# Fitting a minibinder to a helical face of GreB

How do you cover a protein surface where greasy side chains lie among charged and polar ones? Burying the hydrocarbon is favorable, but each polar group that loses its water needs a new partner. That is the problem posed by this mostly helical site on the bacterial transcription elongation factor GreB.

Target sequence: MSQEAPEPPDDTPEDEEAGEQAPFRRYLTRAGAERMHRELLQLLNEARPKVTAEVSAAAAQGDRSENAEYIYGKKRLREIDRRIRFLSKRLDTATIVTPSEQGDRSKVYFGATVTLEDEGGIRSTYQIVGSDEIDASGGRISVESPMGRALLRKALGDTVEVRRPRGEIELTLVDIRYD

The binder has 67 residues, with a helix and three strands.

Starting sequence: MSPEIRRLVRRIRRAAREIARRYGLKVVWYVYADPKRGVVVVFIIFYDEETGESFDLRLDIRTRRGQ

Every structure and outcome here is a prediction, with no binding measurements behind it. Each candidate mutates the binder that ranks highest so far, the current lead, and is compared with it. The starting design has no reliable placement on GreB, so its residues have no contacts to describe.

## The binder's strands and helix

The first candidate puts isoleucine in place of Gly52, in the third strand. It ranks lower than the starting design, and the docking stays uncertain. Glycine allows backbone angles that isoleucine cannot easily adopt, so strain is one possible cause.

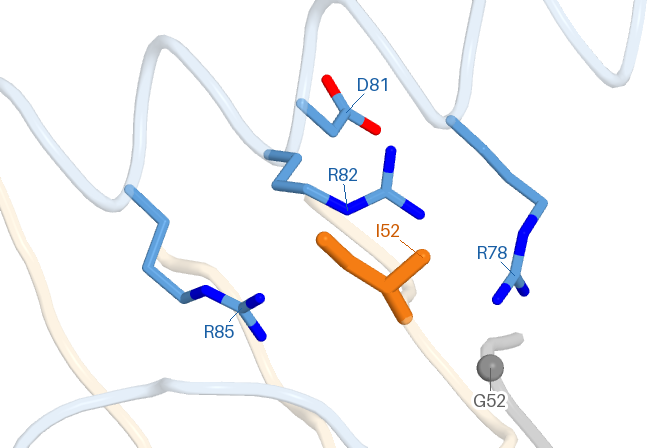
Isoleucine (orange) in place of binder Gly52 (gray), with target Arg78, Asp81, Arg82 and Arg85 in blue. Here and below, any dashes link polar atoms that lie close in one sampled model; the text goes by what most predictions agree on, which may be fewer bonds.

Next come tryptophan in place of Tyr32, in the first strand, and tyrosine in place of Pro35, in the following loop. The pair is predicted to be deleterious. The added aromatic surface yields no dependable complex, and neither mutation can be blamed separately.

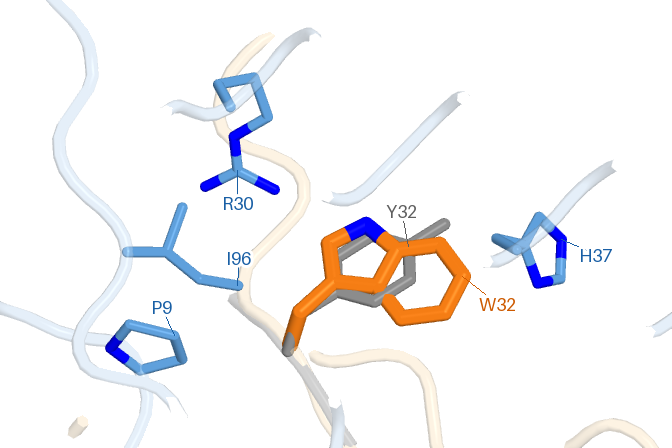
Tryptophan in place of binder Tyr32, with target Pro9, Arg30, His37 and Ile96.

Glutamate in place of Arg10 reverses a charge on the binder's helix. The mutation is predicted to be neutral and is not kept. The placement remains unsettled, so little can be said about this charge's surroundings.

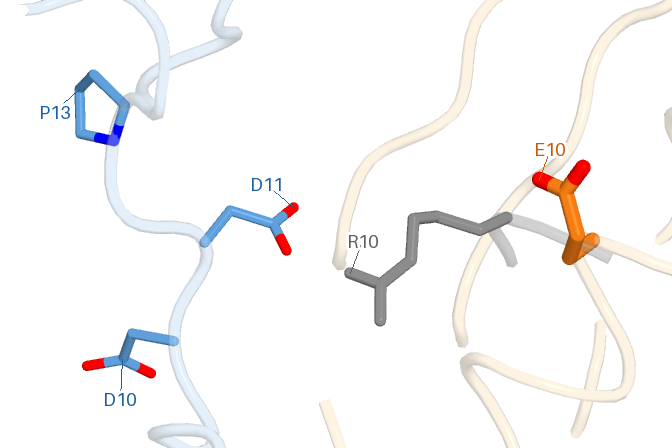
Glutamate in place of binder Arg10, with target Asp10, Asp11 and Pro13.

In the second strand, tryptophan in place of Phe43 enlarges an aromatic side chain. This candidate ranks about level with the starting design, which remains the current lead. The indole rests against target Leu44 in the model, but a plausible hydrophobic contact evidently does not ensure a gain.

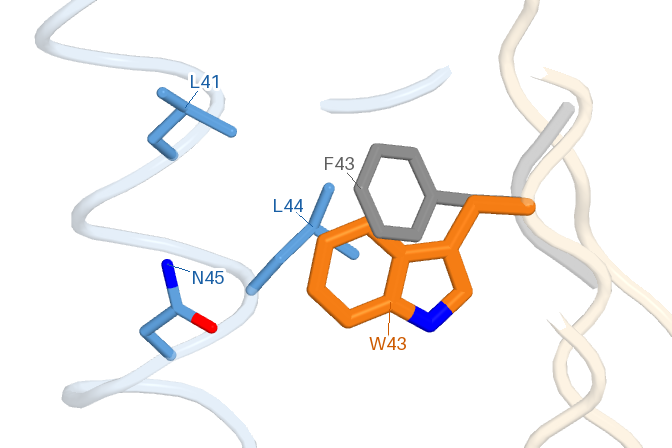
Tryptophan in place of binder Phe43, with target Leu41, Leu44 and Asn45.

Tyrosine in place of Val28 and phenylalanine in place of Tyr30 add bulk at one first-strand position and remove a hydroxyl at another. Together they come out behind in the prediction. No trustworthy contacts are available to explain why.

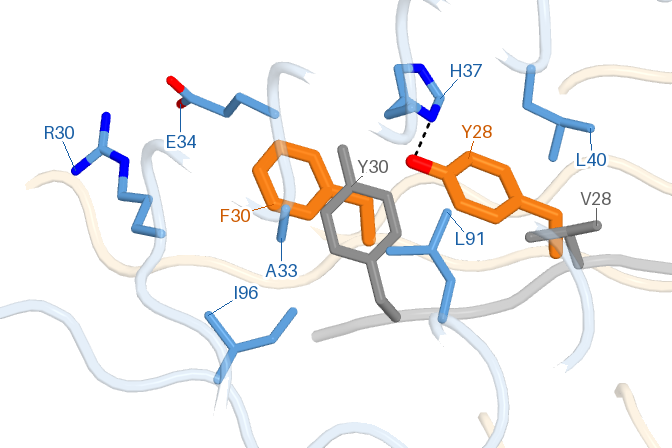
Tyrosine in place of binder Val28 and phenylalanine in place of Tyr30, with target residues including His37, Leu40, Leu91 and Ile96.

On the helix, a candidate combines isoleucine in place of Arg13 with lysine in place of Arg14. It is inferior by the score. Losing a positive charge may matter, although the uncertain docking and the paired mutations leave that a guess.

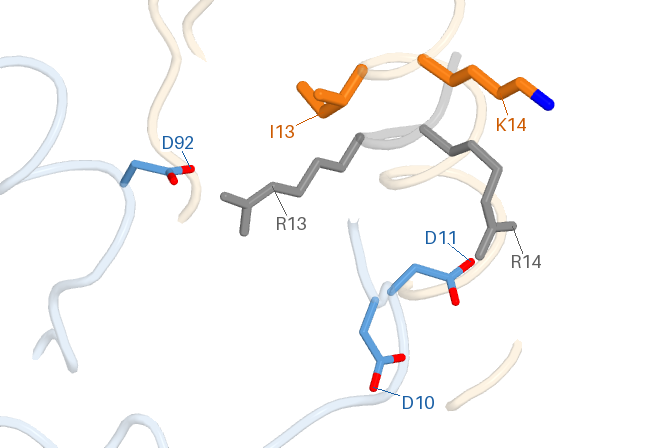
Isoleucine in place of binder Arg13 and lysine in place of Arg14, with target Asp10, Asp11 and Asp92.

Serine in place of Asp56 removes a negative charge from the third strand. The ranking is essentially unchanged, and the aspartate stays. The short serine finds no consistent partner on GreB.

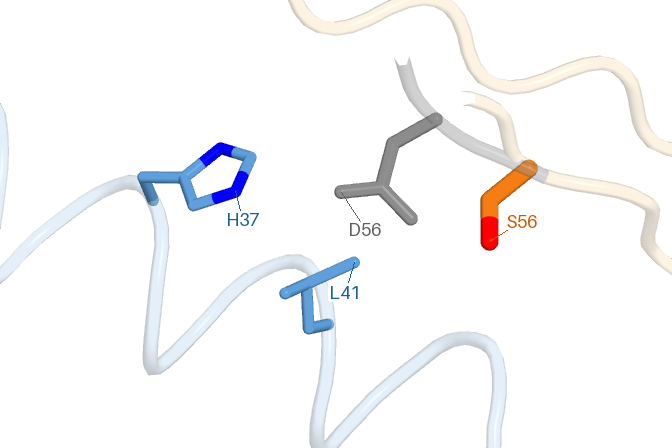
Serine in place of binder Asp56, with target His37 and Leu41.

Threonine in place of Tyr30 keeps a hydroxyl on the first strand but gives up the ring. This candidate ranks lower, again without a reliable placement. Threonine generally suits strands, so lost reach or packing surface seems a likelier cause than backbone preference.

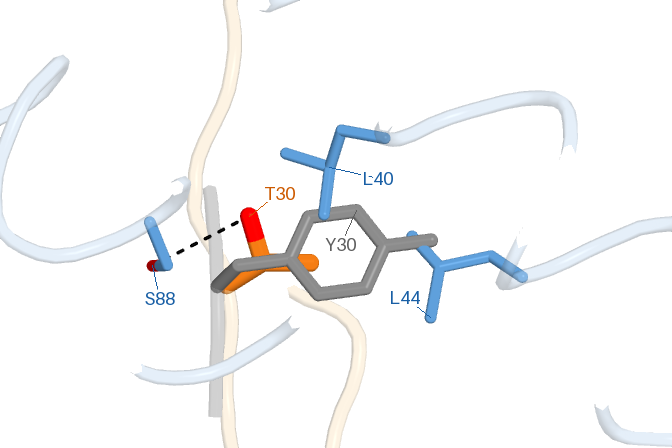
Threonine in place of binder Tyr30, with target Leu40, Leu44 and Ser88.

## The second strand and the target's leucines

Tryptophan in place of Tyr47 changes a second-strand residue that, like the rest of the starting design, has no assignable contacts. The candidate comes out far ahead in the prediction and becomes the current lead. The binder now takes a defined position, with Trp47 lying against target Leu44, Ile84 and Ser88. The broad indole probably spans this largely nonpolar patch better than a phenol can. Tryptophan at binder position 43 also reaches target Leu44, without benefit, which suggests that the ring's location matters.

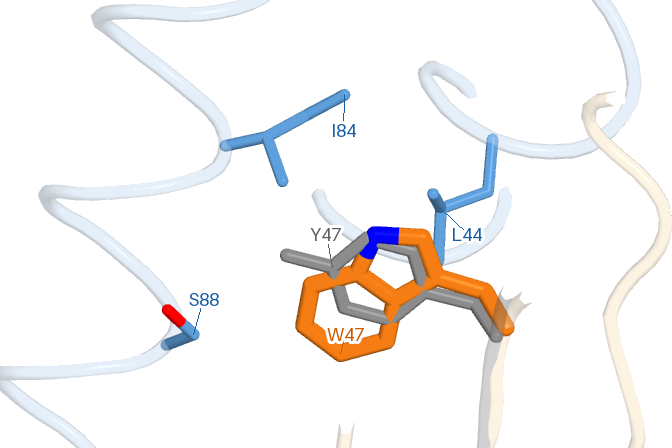
Tryptophan in place of binder Tyr47, with target Leu44, Ile84 and Ser88.

Along the same strand, binder Ile45 sits against target His37 and Leu41. Serine in place of Ile45 is predicted to be strongly deleterious. The complex loses its definition, presumably because a small polar side chain leaves the target's leucine and histidine poorly covered.

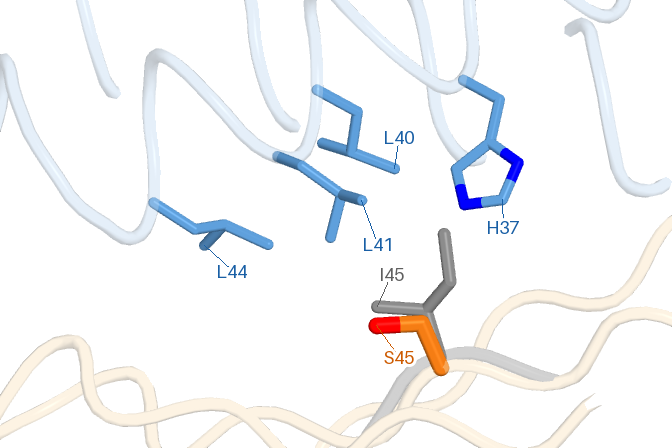
Serine in place of binder Ile45, with target His37, Leu40, Leu41 and Leu44.

## Across the face of the sheet

In the first strand, binder Tyr32 contacts target Arg30 and Ile96 and hydrogen-bonds to target Glu34. With leucine in place of Tyr32, the candidate ranks far lower. It no longer docks reliably, so hydrophobicity alone appears insufficient here. Leucine lacks both the flat ring and the hydroxyl, and this comparison cannot separate their contributions.

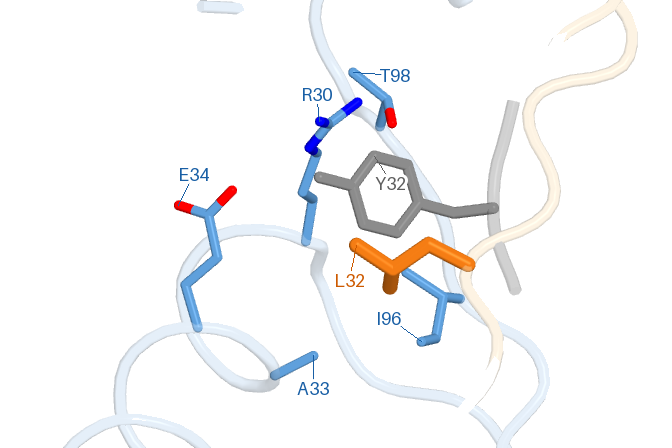
Leucine in place of binder Tyr32, with target Arg30, Ala33, Glu34, Ile96 and Thr98.

Valine in place of Ser54 changes a third-strand residue that touches target Leu44 and hydrogen-bonds to target Asn45. The result is far superior by the score, and Val54 joins Trp47 in the current lead. Valine gives up the hydrogen bond and nestles against both target residues. Elsewhere, binder Asp56 gains a hydrogen bond to target His37, while binder Asp34 loses its packing against target Arg30. Better nonpolar coverage and valine's preference for strands probably outweigh a hydrogen bond that water could also supply.

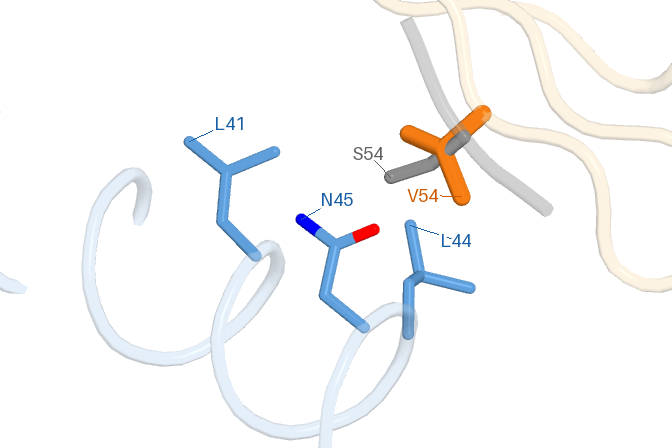
Valine in place of binder Ser54, with target Leu41, Leu44 and Asn45.

The next candidate pairs alanine in place of Trp29 with arginine in place of Phe43. The first-strand tryptophan only grazes target Leu91 and Asp92, while the phenylalanine leans on target His37. The pair is predicted to be beneficial, and both mutations enter the current lead.

The binder shifts on GreB. Its Ala29 makes a backbone hydrogen bond to target Asp92, and its Arg43 both contacts and hydrogen-bonds to target His37. Binder Asp34, Pro35 and Ile45 gain packing against target Arg30, Thr98 and Leu40, respectively. In exchange, binder Tyr30 leaves target Ala33, and binder Tyr32 loses its bond to target Glu34. Trimming a poorly used ring may let the strand approach while arginine supplies a polar partner, but neither mutation is tested alone.

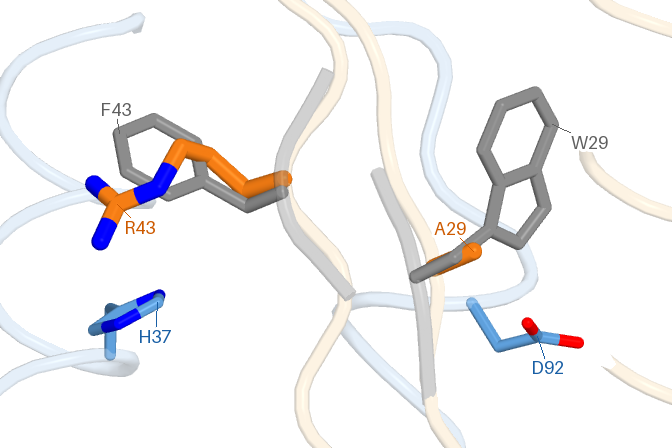
Alanine in place of binder Trp29 and arginine in place of Phe43, with target His37 and Asp92.

Binder Ile45 now touches target His37, Leu40 and Leu41, and binder Val54 touches target Leu44 and Asn45. A candidate with tyrosine in place of Ile45 and methionine in place of Val54 comes out far behind in the prediction. No dependable placement remains. Both mutations exchange compact, beta-branched side chains for longer ones, so crowding at either position is plausible.

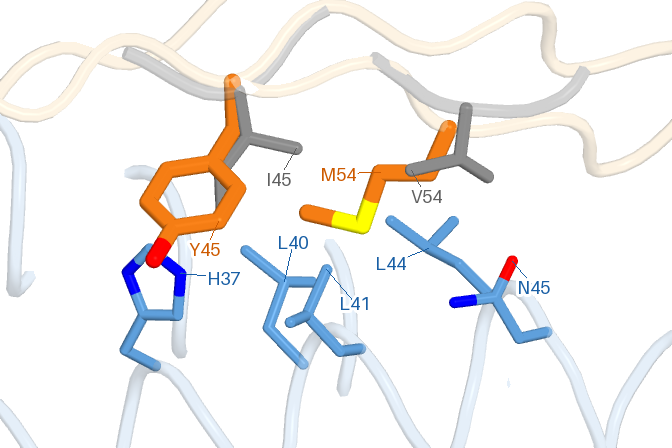
Tyrosine in place of binder Ile45 and methionine in place of Val54, with target His37, Leu40, Leu41, Leu44 and Asn45.

## The polar contacts and their neighbors

Threonine in place of Ala33 comes together with asparagine in place of Asp48. Binder Ala33 has a backbone hydrogen bond to target Thr98, whereas binder Asp48 has no lasting target contact. The combination is predicted to be neutral and is not carried forward. Thr33 keeps the backbone bond, adds hydrogen bonds to target Thr98 and Glu101, and rests against that glutamate. These bonds may only repay the cost of displacing water.

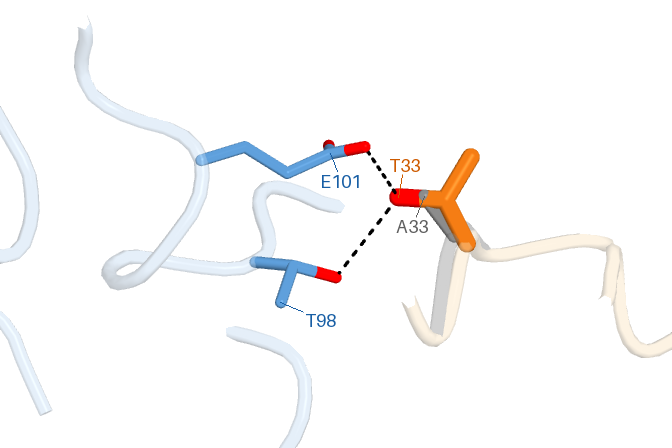
Threonine in place of binder Ala33, with target Thr98 and Glu101.

Proline in place of Arg43 and glutamate in place of Val54 alter, respectively, a hydrogen-bond partner of target His37 and the cover over target Leu44 and Asn45. This candidate is inferior by the score. Pro43 only brushes the histidine, while Glu54 contacts target Leu41 and Asn45 and hydrogen-bonds to the latter. Binder Tyr32 regains its bond to target Glu34, but binder Ala29 loses its bond to target Asp92. Proline may disturb the strand, or the carboxylate may be costly beside a leucine.

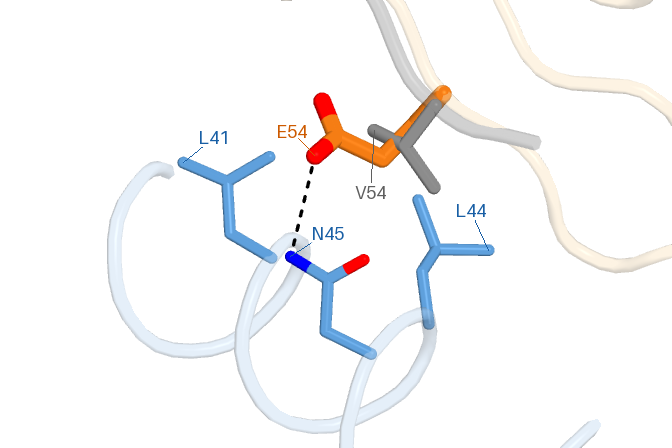
Glutamate in place of binder Val54, with target Leu41, Leu44 and Asn45.

Another candidate has aspartate in place of Tyr32 and tyrosine in place of Ile45. The original tyrosine lies against target Arg30 and Ile96, and the isoleucine against target His37, Leu40 and Leu41. The pair ranks far lower, and the docking becomes unreliable. Lost ring packing and crowding would fit the other results at these positions, though their shares are unknown.

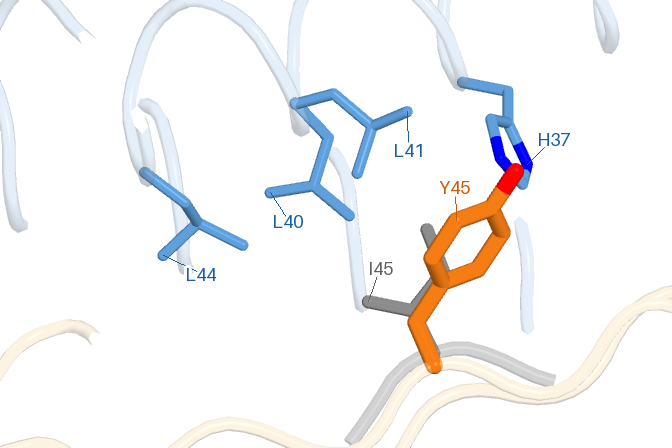
Tyrosine in place of binder Ile45, with target His37, Leu40, Leu41 and Leu44.

## The whole interface

The best design overall has tryptophan in place of Tyr47, valine in place of Ser54, alanine in place of Trp29 and arginine in place of Phe43. It ranks far higher than the start, and its interface is predicted with confidence.

Final sequence: MSPEIRRLVRRIRRAAREIARRYGLKVVAYVYADPKRGVVVVRIIFWDEETGEVFDLRLDIRTRRGQ

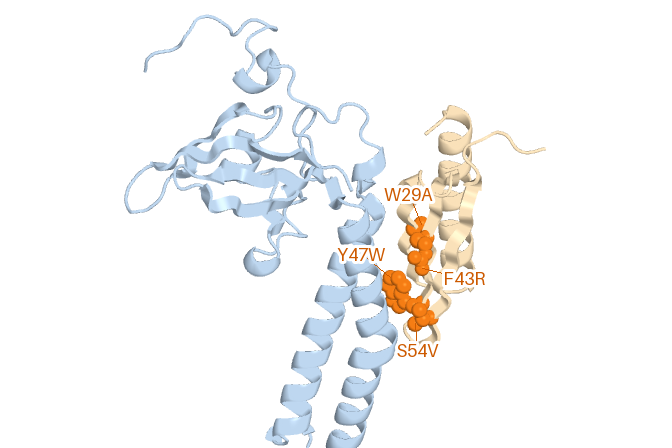
The final complex, with GreB pale blue, the binder pale orange and the side chains that differ from the start as orange spheres.

The predictions favor a sheet that covers GreB's helical leucines with nonpolar side chains of well-matched size. That means tryptophan at binder position 47 against target Leu44 and Ile84, isoleucine at 45 against target His37, Leu40 and Leu41, and valine at 54 against target Leu44 and Asn45. They also favor tyrosine at binder position 32, against target Arg30 and Ile96. Single mutations support all four choices.

The surrounding contacts are less directly tested. Binder Val28 covers target Ser88, Leu91 and Asp92, and binder Tyr30 covers target Leu91 and Ile96. That tyrosine joins binder Arg43 and Asp56 in hydrogen-bonding to target His37. Binder Ala29 and Ala33 make backbone bonds to target Asp92 and Thr98, while binder Arg13 and Asp34 form salt bridges with target Asp92 and Arg30, respectively. Binder Arg58 lies near the like-charged target Arg30, a possible liability that no candidate tests.

The predictions argue against serine at binder position 45 and leucine at 32. Less firmly, because the evidence comes from paired mutations, they disfavor a bulky ring at 45, aspartate at 32, proline at 43, and long or charged side chains at 54. Overall, they favor a close nonpolar fit with polar partners for target His37, and offer little for extra hydrogen bonds at the rim.